A nanobody against a plant cysteine proteinase inhibitor

The starting design is a nanobody of 115 residues that sits across a helix, several strands and the adjoining loops of cysteine proteinase inhibitor 6 from Phtheirospermum japonicum. All structures and binding effects described here are computed, not measured.

Target sequence: MYSFQAAASSAAVPGDFQPIKNLTDPSVVKIAKFAVAAHNKQPKATKLELDRIIGGRVRVADGFTYRLTISTTGKSSITKKIEIYSASVFQKLGGKVLKLISFQKNFKN

Starting binder sequence: QVQLVESGGGLVQAGGSLRLSCAASGFTGSPFQMAWYRQAPGKEREWVAAILTDVGLTKYADSVKGRFTISRDNAKNTVYLQMNSLKPEDTAVYYCYVFYGGDYWGQGTQVTVSA

Backbone model:
Amino acid sequence: MYSFQAAASSAAVPGDFQPIKNLTDPSVVKIAKFAVAAHNKQPKATKLELDRIIGGRVRVADGFTYRLTISTTGKSSITKKIEIYSASVFQKLGGKVLKLISFQKNFKN
Amino acid sequence: QVQLVESGGGLVQAGGSLRLSCAASGFTGSPFQMAWYRQAPGKEREWVAAILTDVGLTKYADSVKGRFTISRDNAKNTVYLQMNSLKPEDTAVYYCYVFYGGDYWGQGTQVTVSA
């Protein structure tokens, strides 16, 4: 039985979202691109292209859940405006599967 | 080119300790996730411990909680697995895993725990 604080680090607190420090990390970029690609595969989805990763948070529970704020552009020539989305992606520990949990447009109130 | 070099495996009596190391090289930056997996003879590979290096989040499989500790040396892109209170059930080949834009696996190092 140990009593030292090994489990008390912020890394040992499941359920809490922590801000991702390096948004240009190739892995974070891969997760963002996965989210956009998965969105684009849905029927009737407006086809989007990733513009920038604005922010991101991650938490641990049964796997890693990434919550990313991204900017996108449409492929339509009618509008090429920047739109902001919140995307949640789950990465299962013990498996290699990424799963899109949600992909929601951020609206001005 | 990317390399993952594992070391520290061996034979140990039950109740003993081992420390595994995995030196990661050839990446253009610090690996985003580093982890240890293990595979016992005739069984599927299973996850043991993981660390998201950016934020320092760690997670352990229930079977090793309180006995194993994953850590890393940021300066050297090296991940460690401190294994204490070893049991014969911990006998397996232990694999280093890195997620950094893609998936990378080490060659494995044998850990054998005798009764």

Numbering is sequential along each chain and follows no antibody scheme. The binder's CDR3 loop meets the target helix around Ser27 and Lys30, while CDR2 covers target Val58, Val60 and Phe64. Between them, CDR1 reaches both helix and strands. Each mutant is made from the best design so far, called the parent.

The mutation F99I replaces a CDR3 ring that rests on target Ser27 and Lys30. Against the target, this mutant is predicted to perform worse than the parent. The binder shifts, and Ile99 only grazes target Ser27, Gln91 and Gly95, suggesting that a shorter, branched side chain cannot fill the ring's place.

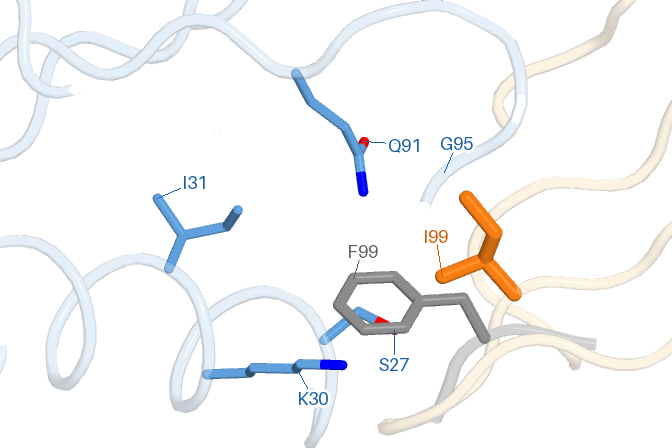
F99I beside target Ser27, Lys30 and Gln91, with the old side chain gray, the new one orange and target residues blue. Throughout, dashed lines are the polar contacts of just the one model drawn; the text goes by what most predictions agree on, which may be fewer bonds.

G102Q adds a side chain to a CDR3 glycine in faint contact with target Lys30. In brief, the prediction is far worse. No reliable binding arrangement emerges, so the cause is uncertain, though glutamine may be too long for this spot.

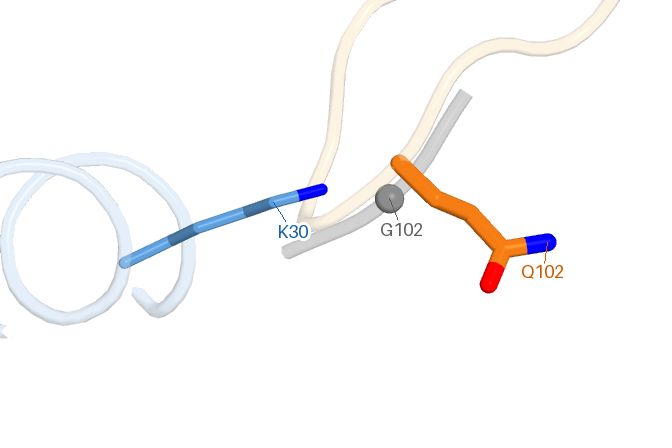
G102Q beside target Lys30.

G102N changes the same glycine, while D103W removes a salt bridge to target Lys96. When both enter the parent, predicted binding improves, and this mutant becomes the parent. Asn102 hydrogen-bonds to target Lys30, and Trp103 lies against target Lys30, Lys96 and Leu98. A broad ring covering these aliphatic chains may outweigh the lost charge pair, but neither mutation can be credited alone.

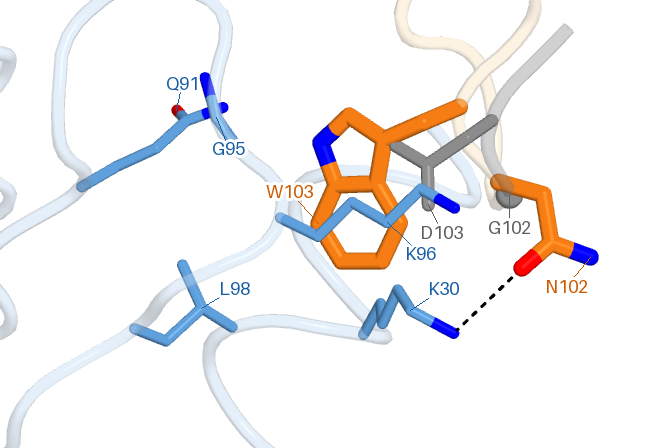
G102N and D103W with target Lys30, Lys96 and Leu98.

Y100S removes a CDR3 ring that leans on target Asp25 and Pro26. The binder is expected to hold the target less tightly. Ser100 merely brushes target Ser27, and binder Tyr37 and Tyr97 lose contacts with the target loop at Leu93 and Gly94. Serine apparently offers nothing to offset these losses.

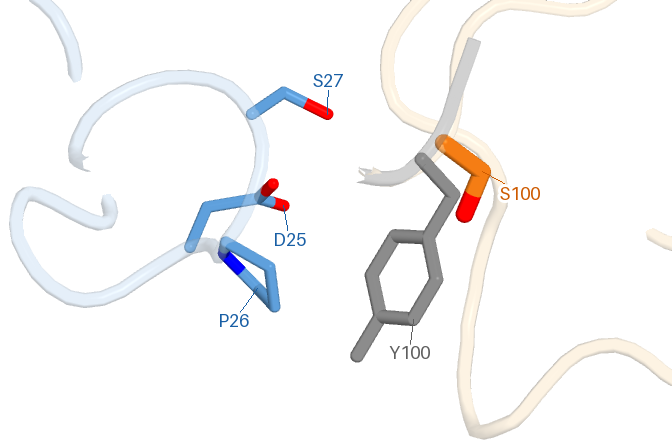
Y100S with target Asp25, Pro26 and Ser27.

F32H alters a CDR1 ring nestled among target Asp25, Ser27, Val28 and Tyr66, and G101A alters a CDR3 glycine whose backbone hydrogen-bonds to target Ser27 and Lys30. The pair is predicted to perform far worse than the parent, with no dependable placement. Histidine may be too polar, or the added methyl may disturb the loop.

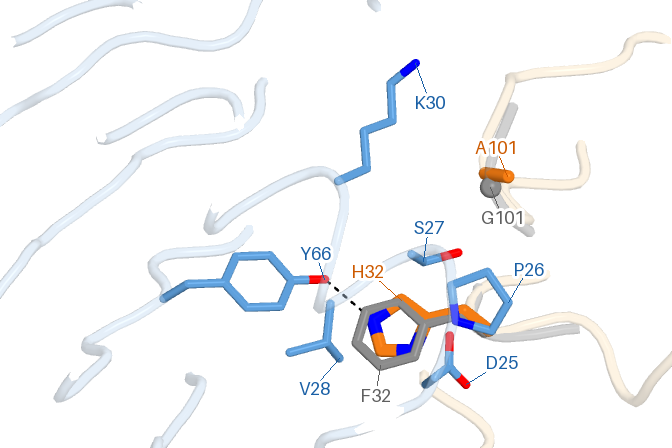
F32H and G101A with target Asp25, Ser27, Val28, Lys30 and Tyr66.

Q33I replaces a CDR1 glutamine that touches target Phe64 and hydrogen-bonds to Tyr66 and Gln91, while K59Y replaces a CDR2 lysine lying on target Val60. In a word, the prediction is better, and both mutations are carried forward. Ile33 keeps the Phe64 contact without the hydrogen bonds, and Tyr59 stays on Val60. The binder resettles, bringing its Phe32 onto target Ile20 and moving its Trp47 from target Leu93 to Ala61 and Asp62. Less polar side chains plausibly suit these hydrophobic strand residues.

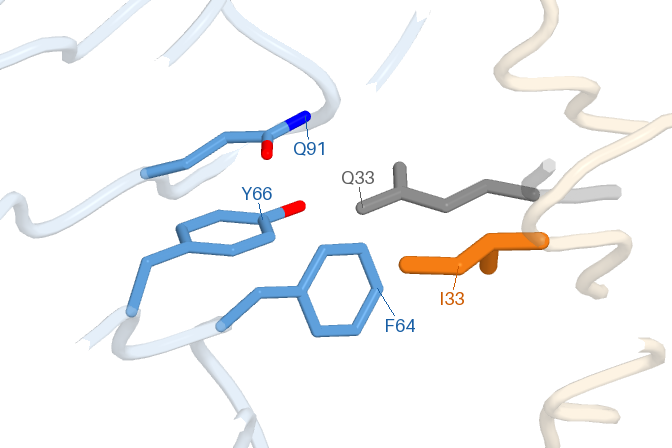
Q33I with target Phe64, Tyr66 and Gln91.

Y97F removes the hydroxyl from a CDR3 tyrosine that hydrogen-bonds to target Gln91 and the Gly94 backbone, and N102R replaces the partner of target Lys30. With both introduced, modelled binding is greatly weakened, and the binder finds no convincing position. Lost hydrogen bonds could be responsible, as could a long, positive side chain beside a lysine.

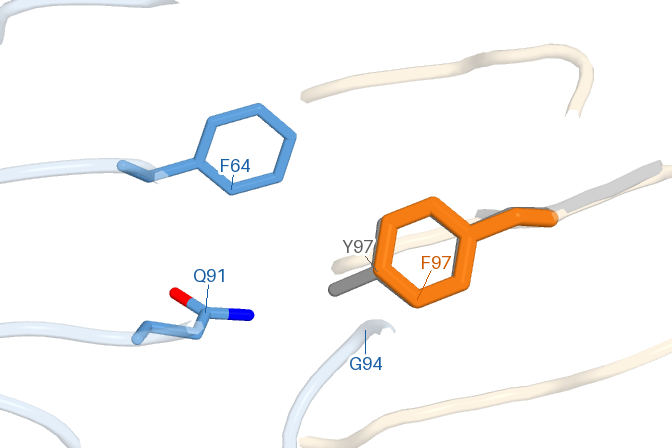
Y97F, laid onto the parent's pose, with target Phe64, Gln91 and Gly94.

Y59K restores lysine where the binder's tyrosine touches target Val60. The binder is expected to grip less tightly, so tyrosine stays. Lys59 still reaches Val60, but the binder moves, and among other changes its Trp47 leaves target Asp62 and its Trp103 leaves target Gly94. Tyr59 thus appears useful in its own right when Ile33 is present, perhaps by setting the binder's angle.

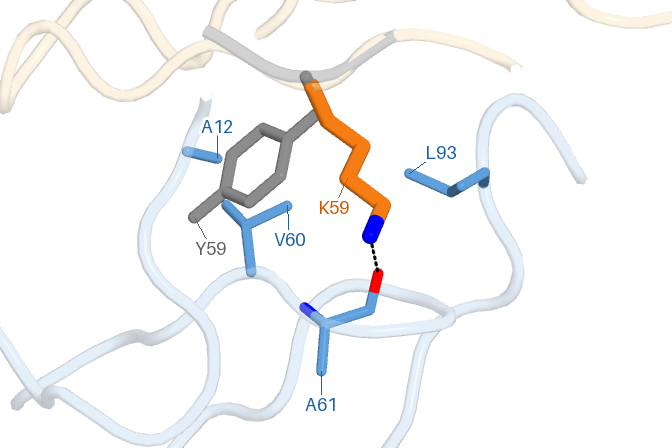
Y59K, with the parent laid onto the mutant's pose, near target Val60, Ala61 and Leu93.

Y100G removes a side chain that now rests only on target Pro26. This mutant is predicted to outperform the parent and takes its place. Gly100 scarcely meets target Ser27, so contacts do not explain the gain. Since serine fares worse here in an earlier parent, glycine's backbone freedom may matter more than small size.

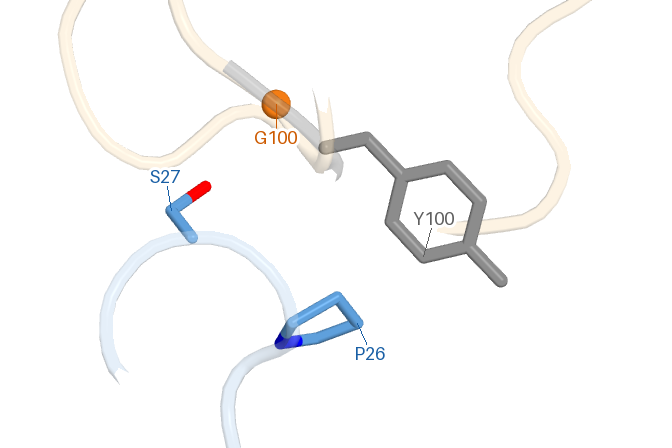
Y100G with target Pro26 and Ser27.

F99K puts a charge where the binder's ring now contacts target Ser27, Lys30, Ile31 and Gln91. Put briefly, the computed result is far worse. No well-defined complex appears, possibly because lysine gives up the ring's packing and brings a like charge toward target Lys30.

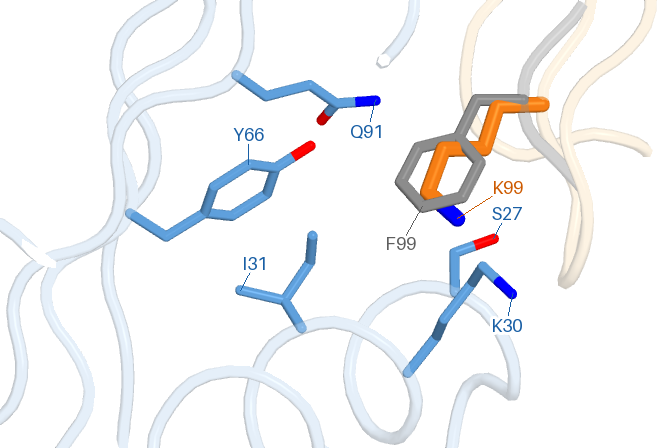
F99K, laid onto the parent's pose, with target Ser27, Lys30, Ile31 and Gln91.

F99Q offers those same target residues a neutral amide in place of the ring. When it enters the parent, predicted binding weakens. Gln99 hydrogen-bonds to target Ser27, Tyr66 and Gln91 but no longer lies against Lys30 or Ile31, and binder Phe32 loses target Asp25 and Ser27. The new bonds probably fail to repay the lost nonpolar contact and the cost of stripping water from an amide.

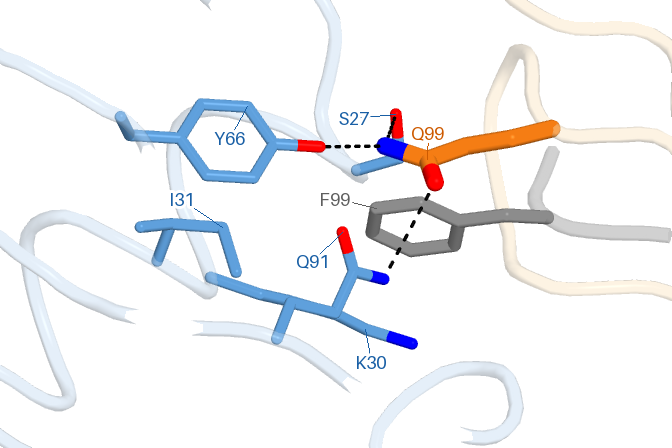
F99Q with target Ser27, Lys30, Ile31, Tyr66 and Gln91.

D54L replaces a CDR2 aspartate hydrogen-bonded to the backbone of target Lys21, and W103D removes a ring spanning target Lys30, Gln91, Gly94, Gly95 and Leu98. The binder is expected to hold far less tightly, and it cannot be placed with confidence. Leucine's side chain cannot hydrogen-bond and aspartate covers little surface, so either could be at fault.

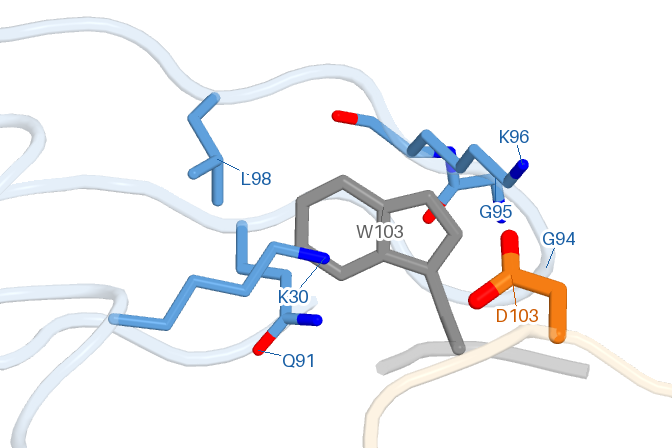
W103D with target Lys30, Gln91, Gly94, Gly95 and Leu98.

F32M changes the ring seated among target Ile20, Asp25, Ser27, Val28 and Tyr66, while G101W enlarges the glycine bonded through its backbone to target Ser27. The mutant is predicted to perform far worse than the parent, without a settled binding mode. Methionine's flexibility or tryptophan's bulk might upset the fit at the helix.

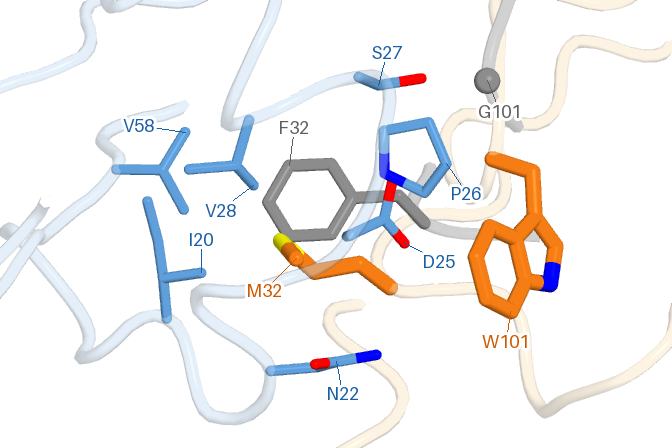
F32M and G101W with target Ile20, Asp25, Pro26, Ser27 and Val28.

Y97L removes a ring that touches target Phe64 and bonds to Gln91 and Gly94, and W103T removes the one reaching from target Lys30 to Leu98. In short, the prediction is much worse, and no trustworthy complex results. The smaller side chains probably leave the surface around target Gln91 and Gly94 poorly covered.

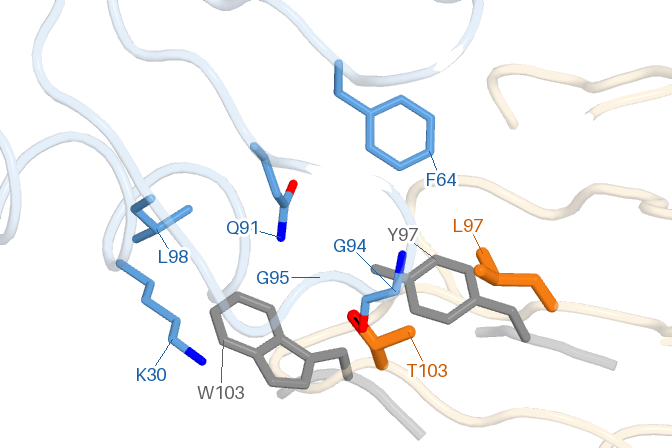
Y97L and W103T with target Lys30, Phe64, Gln91, Gly94 and Leu98.

F32L and Y97S replace the binder's rings beside target Val28 and Tyr66 and beside target Phe64 and Gln91, respectively. Introduced together, they sharply weaken modelled binding and leave the binder's position unresolved. Lost aromatic packing is a likely cause, though the share of each mutation is unknown.

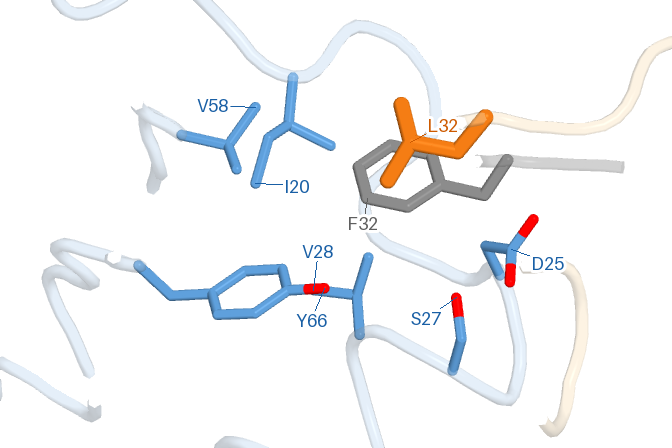
F32L with target Ile20, Asp25, Ser27, Val28 and Tyr66.

G101W alone changes the glycine whose backbone bonds to target Ser27. The binder is expected to bind much less tightly. Trp101 keeps that bond and touches target Pro26, but binder Phe32 loses target Tyr66, Tyr97 loses its bond to target Gly94, and Phe99 loses target Lys30. Bulk here seems to pry other contacts apart, which could explain the earlier result with F32M without implicating methionine.

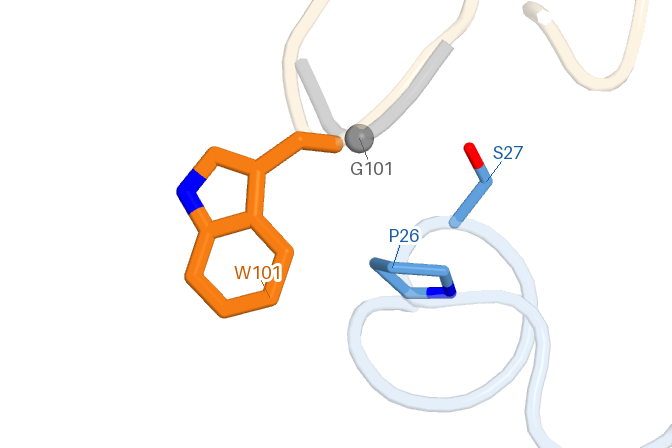
G101W with target Pro26 and Ser27.

The best design overall carries Q33I, K59Y, Y100G, G102N and D103W. It is predicted to bind far better than the starting design, and its interface is modelled with confidence.

Final binder sequence: QVQLVESGGGLVQAGGSLRLSCAASGFTGSPFIMAWYRQAPGKEREWVAAILTDVGLTYYADSVKGRFTISRDNAKNTVYLQMNSLKPEDTAVYYCYVFGGNWYWGQGTQVTVSA

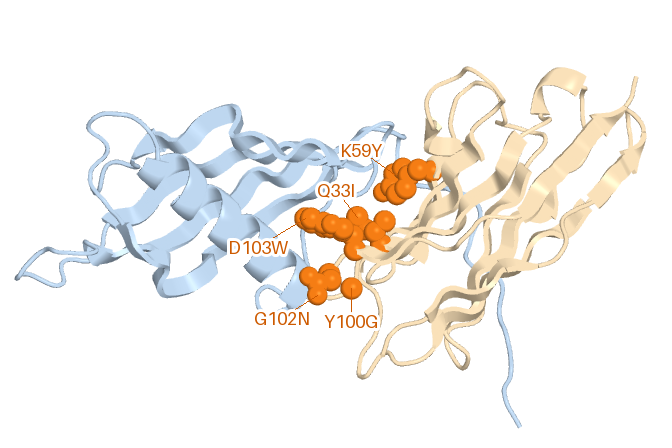
The whole final complex, with the target pale blue, the binder pale orange and side chains that differ from the start as orange spheres.

The predictions favor a binder that sets aromatic side chains between the target's helix and strands: Phe32 by target Val28 and Tyr66, Phe99 on target Lys30 and Ile31, and Tyr97 and Trp103 around target Gln91 and Gly94. The case is clearest for Phe99, where branched, polar and charged replacements each fare worse. The other three are changed only in pairs. On the strands, the predictions favor Tyr59 over lysine against target Val60, alongside Ile33 against target Phe64.

They also favor glycine at binder positions 100 and 101, and the best design keeps short hydrogen-bonding side chains, Asn102 for target Lys30 and Asp54 for the backbone of target Lys21. They argue against bulk at position 101, probably against long side chains at 102 and positive charge near target Lys30, and against trading a well-seated ring for extra hydrogen bonds.